# Recognition of SdhE by an antibody Fv

The target was the FAD assembly factor SdhE from an unclassified Sandarakinorhabdus.

Target sequence: MSHDHRLRRLNFRAWHRGTKEADLLIGGFATRYAAGWNDAELRWFEAILDEQDVDVMGWAFGTIAVPPAFQGPLMDDLKKLDYVAVAMR

Starting Fv, numbered sequentially along each chain: VH: EVKLVESGGGLVAPGGSLKLSCAASGFTLSSSNMSWVRQTPEKRLEWVAYILSFFNLKYYPDTVKGRFTISRDNAKNTLYLQMSSLKSEDTAIYYCIRVDEDIDYWGQGTTLTVSS VL: DVLMTQTPLSLPVSLGDQASISCRSSQTLLDFYGESYLEWYLQKPGQSPKLLIYRVSNRASGVPDRFSGSGSGTDFTLKISRVEAEDLGVYYCFQDFYLPLTFGGGTKLEIK

Co-folded model of the target and the binder:
């Protein structure tokens, strides 16, 4: 699968979570950050997309402890929620 | 018929406090993204606060962070900007804004003057 | 912070002329989809600012088609194909891709 095809698939999955809130948070995150991701960062996000949205949102808001496997700079970015502010326009 | 009316501006000494109000009509405030933007005497526009319908998340630039608080009273359909530790550089016309994708609604503004 | 630089600061024109206003951002405003988060506002004398153009090239509700926006990434242009008297005022560009949200310094459109 080409890099470009992979990015388009990830972005589609990010915006089609089934709730408006999860779409905005997960889709908005991808829209803001994904263009600059390397392969390892893409794998991290692919793994995030396989998790339950309530867990992902709980990690982002800090109401659920982040599993060690997901800790790191991208999780720190997810917790910023700055991408939600601009994605809603 | 969306309408936004700011009030509560005035003259305040440095270090003082003031609370601005924005009465909203024609829409439900709690389901909207709302902003405060100020215009300085030099006519520069500066964003000062944002509140999202999404979980009431609130955002501020560093210039006002810790001094200004955006809030809303959904029962009164009113947006607020609580300002404290005011400085001369906070002197401006303050606009209340409802932000949508393809349109904004701006109030008429209320003037804050911070002067000795 | 993203610096938004507008040129010119003042733009005198005759009625019926084309006007062109430039805005440059210090960082790219381009998202993953290729959309740039750049708006244009007009503040007419004695009025609040009003949205003219959103996401570079989309006219806001009620904006005449003589207004057009173009550009991508860091360089953006607003054009008025035939300036009318009601177009007088100050034009501001605005980016809402990065926090803090930032405005350009303004361009005053004047009839000469």
């Amino acid at each position: 699968m080409s890099h470009d095809h992979r990015l388009r698939r990830l972005n589609f999955r990010a915006w089609h979570r089934g709730t408006k809130e999860a779409d905005l948070l997960i889709g908005g995150f991808a829209t803001r950050y994904a263009a600059g991701w390397n392969d390892a960062e893409l794998r991290w996000f692919e793994a995030i997309l396989d998790e339950q949205d309530v867990d992902v949102m709980g990690w982002a808001f800090g109401t659920i402890a982040v599993p060690p496997a997901f800790q790191g700079p991208l999780m720190d970015d997810l917790k910023k929620l700055d991408y939600v502010a601009v994605a809603m326009r | 018929e969306v309408k936004l009316v700011e009030s509560g501006g005035g003259l305040v000494a440095p270090g003082g406090s003031l609370k601005l109000s924005c009465a909203a009509s024609g829409f439900t405030l709690s389901s909207s993204n709302m902003s405060w933007v100020r215009q300085t005497p030099e006519k520069r526009l500066e964003w000062v606060a944002y509140i999202l319908s999404f979980f009431n998340l609130k955002y501020y630039p560093d210039t006002v962070k810790g001094r200004f608080t955006i809030s809303r009273d959904n029962a009164k359909n009113t947006l607020y900007l609580q300002m404290s530790s005011l400085k001369s550089e906070d002197t401006a016309i303050y606009y209340c804004i409802r932000v949508d994708e393809d349109i904004d609604y701006w109030g008429q503004g209320t003037t804050l003057t911070v002067s000795s | 912070d993203v610096l938004m630089t507008q040129t010119p600061l003042s733009l005198p024109v005759s009625l019926g002329d084309q006007a062109s206003i430039s805005c440059r951002s210090s960082q790219t405003l381009l998202d993953f989809y290729g959309e740039s988060y750049l708006e244009w506002y007009l503040q007419k004398p004695g009025q609040s600012p009003k949205l003219l153009i959103y996401r570079v090239s989309n006219r806001a509700s009620g904006v005449p088609d003589r207004f057009s926006g173009s550009g991508s990434g860091t360089d953006f242009t607003l054009k008025i194909s035939r300036v009318e008297a009601e177009d007088l005022g100050v034009y501001y560009c605005f980016q809402d891709f990065y926090l803090p949200l930032t405005f350009g310094g303004g361009t005053k459109l004047e009839i000469k």

All structures and binding outcomes here were computed predictions, not experimental measurements.

## The heavy-chain H2 loop and the rim of the site

The first trial changed heavy-chain Tyr50 to Pro and heavy-chain Tyr59 to Ser. Both tyrosines had rested on target Ala85, and Tyr59 had hydrogen-bonded to the backbone of target Leu81. The pair was expected to weaken binding greatly, so the starting Fv remained the working design. No reliable complex could be modelled. Lost aromatic surface or a proline-distorted strand may have contributed, but the two effects could not be separated.

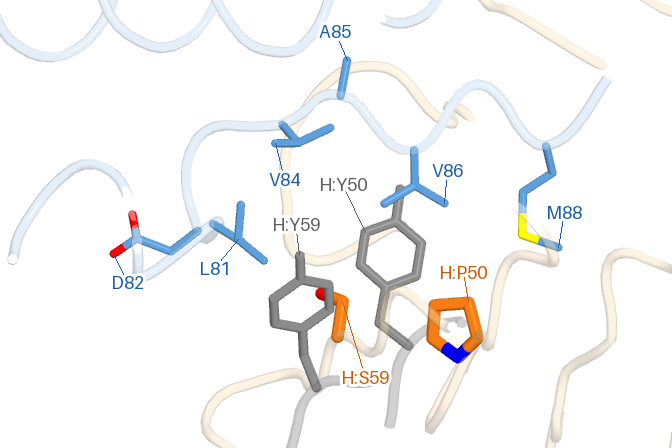
Heavy-chain Tyr50 to Pro and Tyr59 to Ser, with old side chains gray, new ones orange, and target residues including Leu81, Ala85 and Met88 blue. Here and below, any dashes link polar atoms that lie close in one sampled model; some don't hold up in repeat predictions, and the text doesn't count them.

The second trial combined heavy-chain Phe55 to Ser with light-chain Tyr98 to Asp. The phenylalanine had touched target Glu21, Met57 and Phe61, and the tyrosine target Arg32. The predicted consequence for complex formation was a large loss. Again the Fv could not be placed with confidence, perhaps because two packing rings had given way to small polar groups at once.

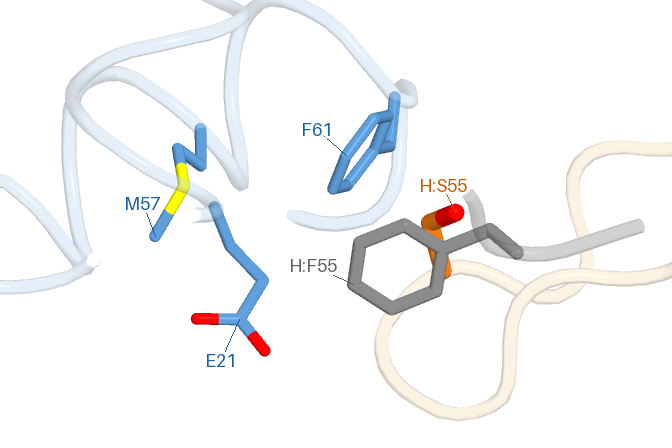
Heavy-chain Phe55 to Ser beside target Glu21, Met57 and Phe61.

The third trial changed heavy-chain Asn33, which lay against target Met88, to Tyr. When introduced into the working design, this replacement impaired predicted binding. Tyrosine still met Met88, but contacts lapsed elsewhere, including heavy-chain Phe54 with target Val84 and heavy-chain Glu101 with target Arg89. The larger ring probably shifted the fit.

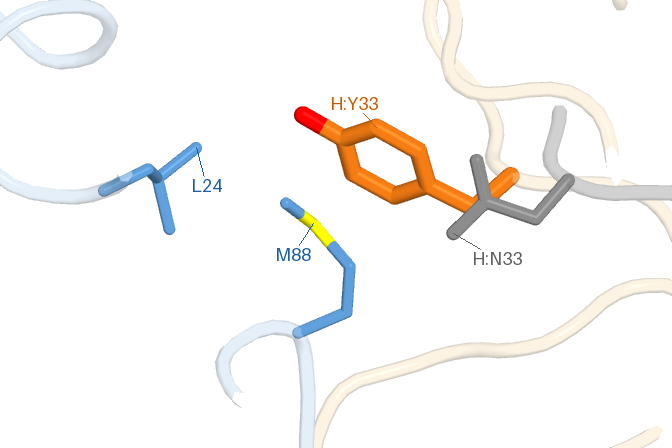
Heavy-chain Asn33 to Tyr near target Leu24 and Met88.

The fourth trial paired heavy-chain Asn33 to Ala, at the same target Met88 contact, with light-chain Tyr33 to Phe. That tyrosine had touched target Asn11 and Thr31 and hydrogen-bonded to Asn11. Against the working design, modelled binding was much weaker. Both new residues kept their packing partners, but the bond to Asn11 disappeared, as did a backbone hydrogen bond between light-chain Phe32 and target Thr31. Neither replacement could be assigned the loss.

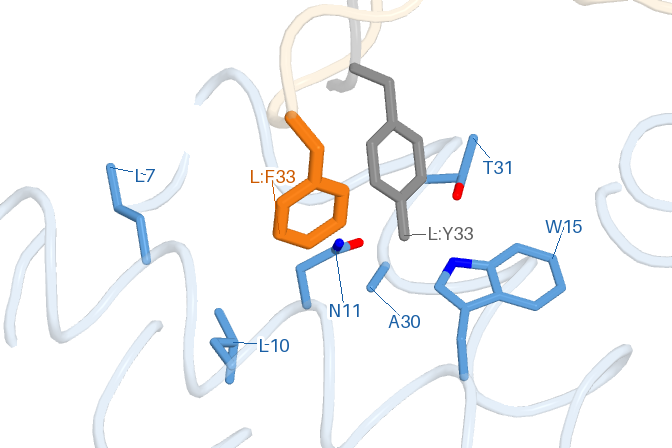
Light-chain Tyr33 to Phe near target Asn11, Trp15 and Thr31.

The fifth trial changed only heavy-chain Phe55 to Leu, replacing the ring that spanned target Glu21, Met57 and Phe61. The variant was predicted to bind worse and was dropped. Of those partners, leucine retained only Phe61. Hydrophobicity alone was apparently insufficient where a broad, flat ring had covered the patch.

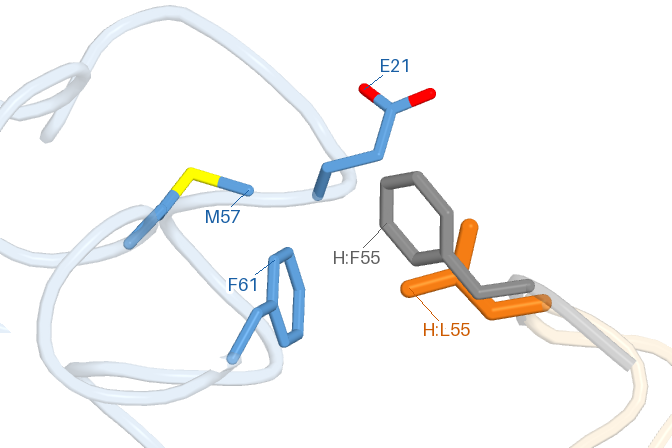
Heavy-chain Phe55 to Leu beside target Glu21, Met57 and Phe61.

## The light-chain loops and the target's C-terminal tail

The sixth trial made two light-chain replacements, Asp96 to Thr and Leu101 to Asn. The aspartate had formed a salt bridge with target Arg89, while the leucine had grazed target Val86. According to the model, the pair likely enhanced binding, and it entered the working design. Thr96 only brushed Val86, and Asn101 made no lasting target contact. Heavy-chain Tyr50, Leu57 and Val99, however, gained packing on target Met88, Val84 and Arg89, respectively, while some packing on target Ala85 was lost. The benefit may have come indirectly, from a reseated tail that outweighed the salt bridge.

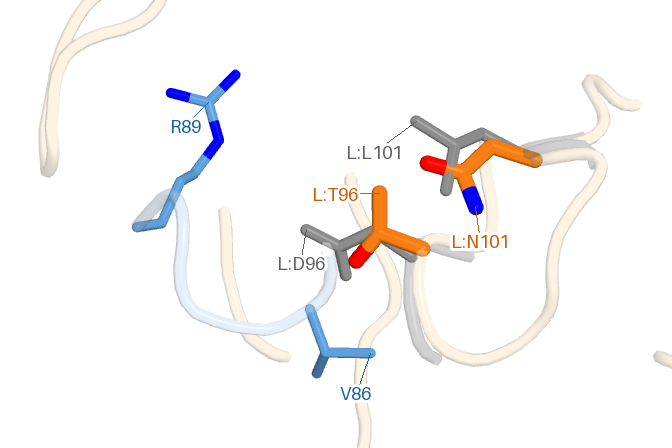
Light-chain Asp96 to Thr and Leu101 to Asn near target Val86 and Arg89.

The seventh trial changed heavy-chain Asp100 to Trp and light-chain Phe32 to Asp. Asp100 had made a backbone hydrogen bond to target Arg89, and Phe32 had lain on target Leu7 and Ala35. Together the replacements were expected to weaken binding. Trp100 preserved the backbone bond, but Asp32 lost Leu7, and heavy-chain Glu101 and light-chain Arg55 released Arg89. A carboxylate facing nonpolar residues, added bulk beside the tail, or both could have been responsible.

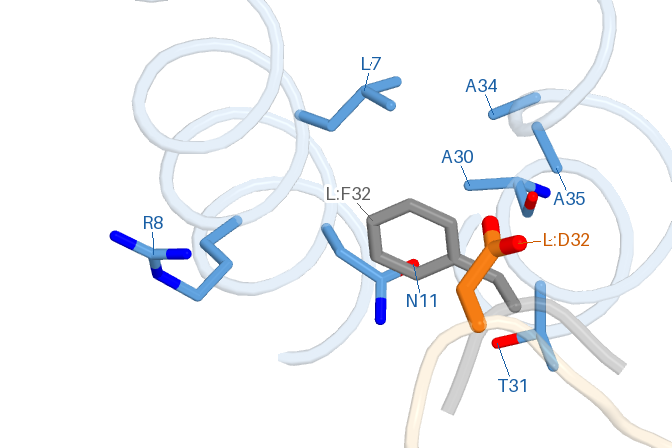
Light-chain Phe32 to Asp among target Leu7, Thr31, Ala34 and Ala35.

The eighth trial joined heavy-chain Asn33 to Ile with light-chain Phe97 to Trp, at contacts with target Met88 and Arg32, respectively. The computed consequence for complex formation was no clear difference, and neither was kept. Isoleucine retained Met88, and tryptophan extended to target Thr31 and Val86, but heavy-chain Leu52 and Phe54 lost some packing. Gains on one chain may have offset losses on the other.

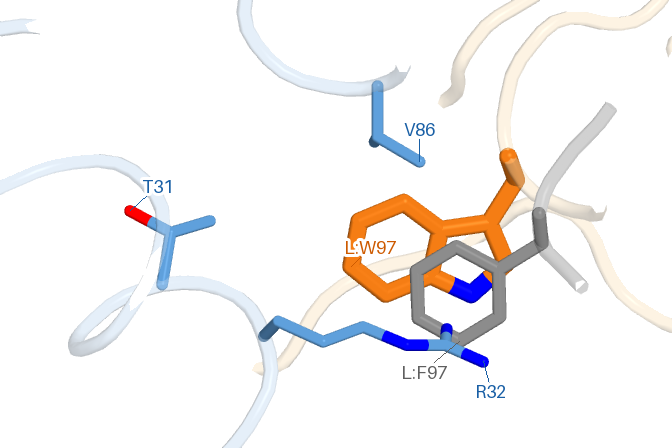
Light-chain Phe97 to Trp beside target Thr31, Arg32 and Val86.

## Aromatic side chains of the H2 loop

The ninth trial changed heavy-chain Phe54 to Leu. The ring had sat among target Glu21, Leu24, Leu25, Phe61 and Val84. Introduced into the working design, the replacement had little effect on predicted binding and was not retained. Leucine reached only Glu21 and Leu24, so the contacts did not explain this tolerance.

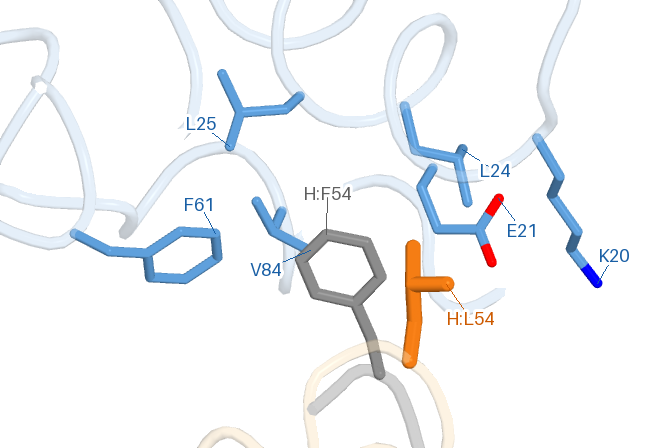
Heavy-chain Phe54 to Leu among target Glu21, Leu24, Leu25, Phe61 and Val84.

The tenth trial changed heavy-chain Tyr59 to Leu. The tyrosine had packed against target Ala85 and hydrogen-bonded to the backbone of target Leu81. Compared with the working design, the variant was predicted to bind more strongly, and it took that design's place. Leucine rested on target Asp82, heavy-chain Tyr50 regained Ala85, and light-chain Phe97 acquired a backbone hydrogen bond to target Arg32. The smaller side chain plausibly let its neighbours settle more closely.

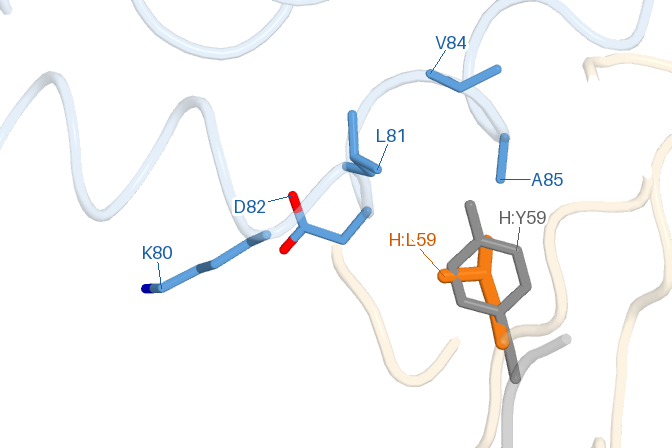
Heavy-chain Tyr59 to Leu near target Leu81, Asp82 and Ala85.

## The target's N-terminal helices, Met88 and Arg89

The eleventh trial changed light-chain Phe32 to Asp and light-chain Tyr54, a framework residue, to Lys. In this working design Phe32 had touched target Asp4, Leu7 and Arg8, and Tyr54 target Arg89. The variant was modelled as a poorer binder and was set aside. Asp32 instead touched target Ala35 and hydrogen-bonded to its backbone, while Lys54 found no steady partner. Either lost ring could have mattered, and a positive charge may have been unwelcome near Arg89.

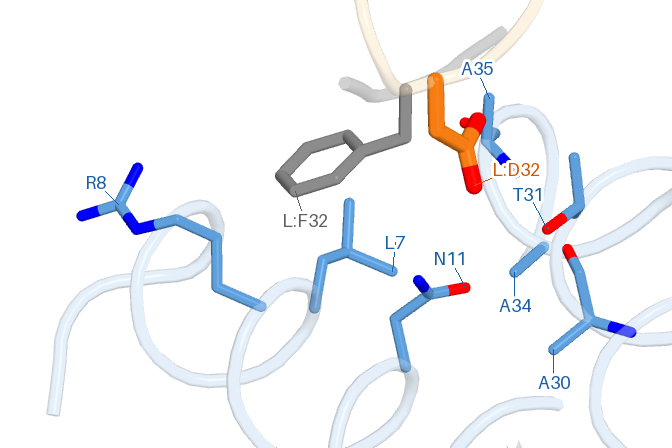
Light-chain Phe32 to Asp near target Leu7, Arg8 and Ala35.

The twelfth trial revisited heavy-chain Asn33 to Tyr in the updated working design, where the asparagine still touched target Met88. By the model's account, it likely diminished binding greatly. Tyrosine kept Met88, but heavy-chain Phe54 lost target Leu25, Phe61 and Val84, while heavy-chain Phe55 gained target Leu24, Leu25 and Val84. As in the third trial, a bulky ring here seemed to disturb the adjacent H2 loop.

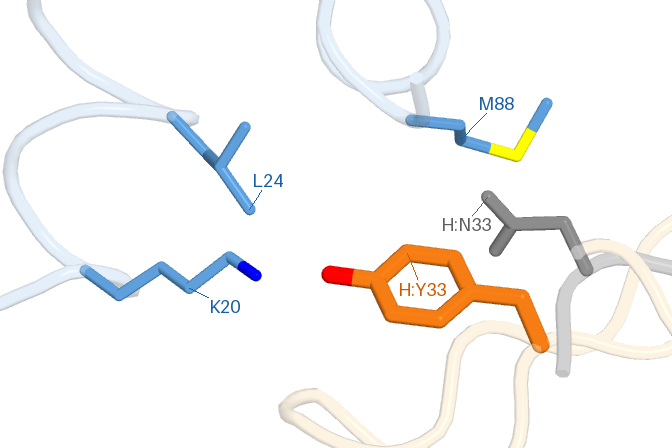
Heavy-chain Asn33 to Tyr near target Lys20, Leu24 and Met88.

The thirteenth trial changed heavy-chain Ile103, which only skimmed target Arg89, to Glu. The replacement was expected to leave binding about as it was, and was not carried forward. Glu103 made a backbone hydrogen bond to Arg89 but no salt bridge. With acidic residues already around that arginine, another probably had little to add.

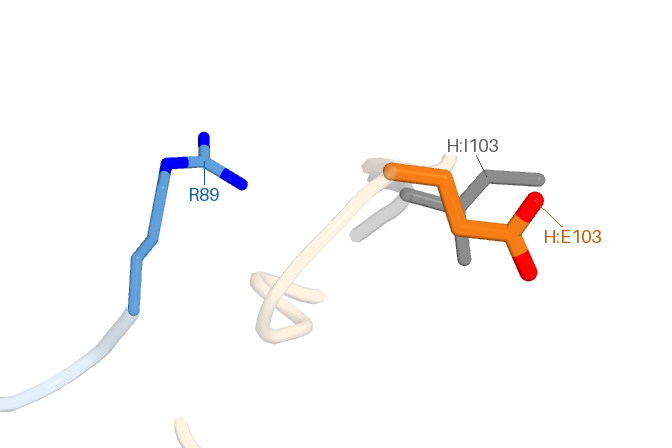
Heavy-chain Ile103 to Glu beside target Arg89.

The fourteenth trial combined light-chain Tyr33 to Arg with light-chain Phe97 to Leu. Tyr33 had packed against target Arg8 and Asn11, hydrogen-bonding to Asn11 and the Arg8 backbone. Phe97 had held target Arg32 by packing and a backbone hydrogen bond. The predicted consequence for complex formation was a gain, and both replacements joined the working design. Arg33 kept only the packing on Asn11, Leu97 preserved the interactions with Arg32, and light-chain Phe32 gained target Leu10, Asn11 and Ala30. Better seating of that neighbouring ring may have outweighed the lost hydrogen bonds, though neither replacement could be credited alone.

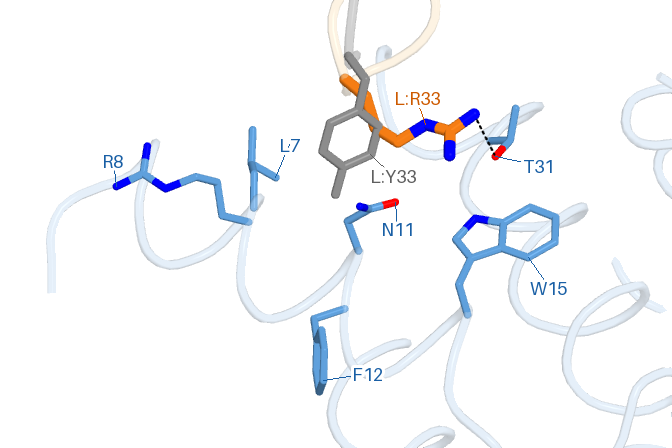
Light-chain Tyr33 to Arg near target Arg8, Asn11 and Trp15.

The fifteenth trial changed heavy-chain Tyr50, which lay across target Ala85 and Met88, to Glu. When introduced into the working design, it severely impaired predicted binding and was discarded. No dependable bound arrangement emerged. A charged group presumably made a poor substitute for a ring against these nonpolar side chains, a reading consistent with the first trial, which also removed that ring.

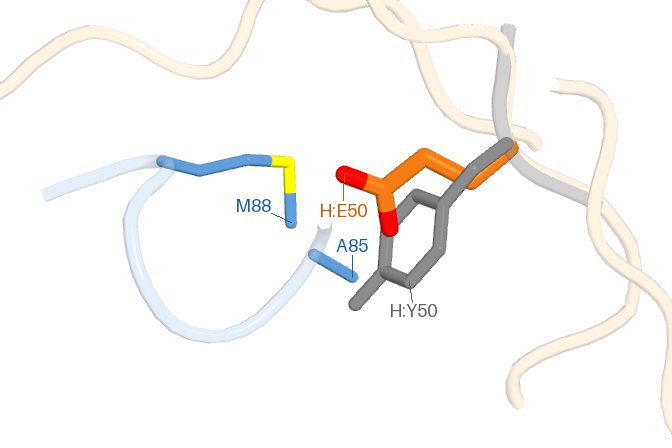
Heavy-chain Tyr50 to Glu, laid onto the earlier design's pose, beside target Ala85 and Met88.

## The interface as a whole

The best design was that of the fourteenth trial, predicted to bind far better than the starting Fv, with a confidently modelled interface. It carried heavy-chain Tyr59 to Leu and light-chain Tyr33 to Arg, Asp96 to Thr, Phe97 to Leu and Leu101 to Asn.

Final Fv: VH: EVKLVESGGGLVAPGGSLKLSCAASGFTLSSSNMSWVRQTPEKRLEWVAYILSFFNLKLYPDTVKGRFTISRDNAKNTLYLQMSSLKSEDTAIYYCIRVDEDIDYWGQGTTLTVSS VL: DVLMTQTPLSLPVSLGDQASISCRSSQTLLDFRGESYLEWYLQKPGQSPKLLIYRVSNRASGVPDRFSGSGSGTDFTLKISRVEAEDLGVYYCFQTLYLPNTFGGGTKLEIK

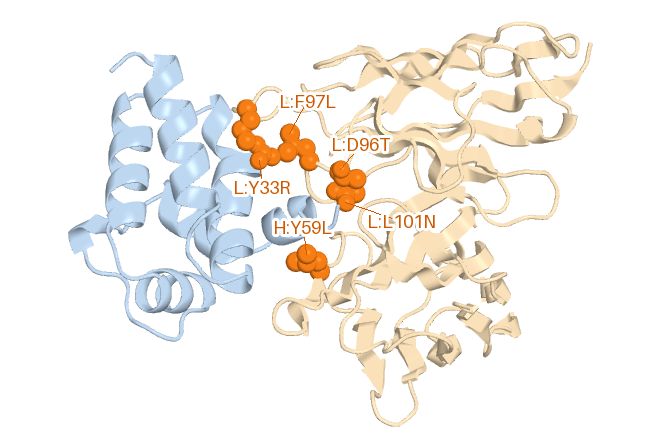
The whole final complex, with the target pale blue, the binder pale orange, and side chains that differ from the start as orange spheres.

The predictions favored a hydrophobic heavy-chain H2 loop, with tyrosine at position 50 against target Ala85 and Met88, and phenylalanine at 55 against target Glu21, Met57 and Phe61. Heavy-chain position 54 accepted phenylalanine or leucine, and 59 did better with leucine than tyrosine. Heavy-chain 33 suited a modest side chain such as asparagine, with isoleucine tolerated in one paired replacement.

On the light chain, they favored Phe32 lying among target Leu7, Leu10, Ala30, Ala34 and Ala35, although that ring was never replaced alone. Light-chain Arg33 with Leu97, and Thr96 with Asn101, were supported only as pairs. Target Arg89 was held by salt bridges from heavy-chain Asp104 and light-chain Glu39, a hydrogen bond from light-chain Tyr41 and packing from light-chain Tyr54, and an extra acid nearby brought no gain.

The predictions argued against glutamate at heavy-chain 50, a smaller side chain at heavy-chain 55 and tyrosine at heavy-chain 33, and less certainly against charged replacements for light-chain Phe32 and Tyr54. Each predicted improvement gave up a salt bridge or hydrogen bond while other residues gained packing, which suggested that the overall fit to this target mattered more than those individual polar bonds.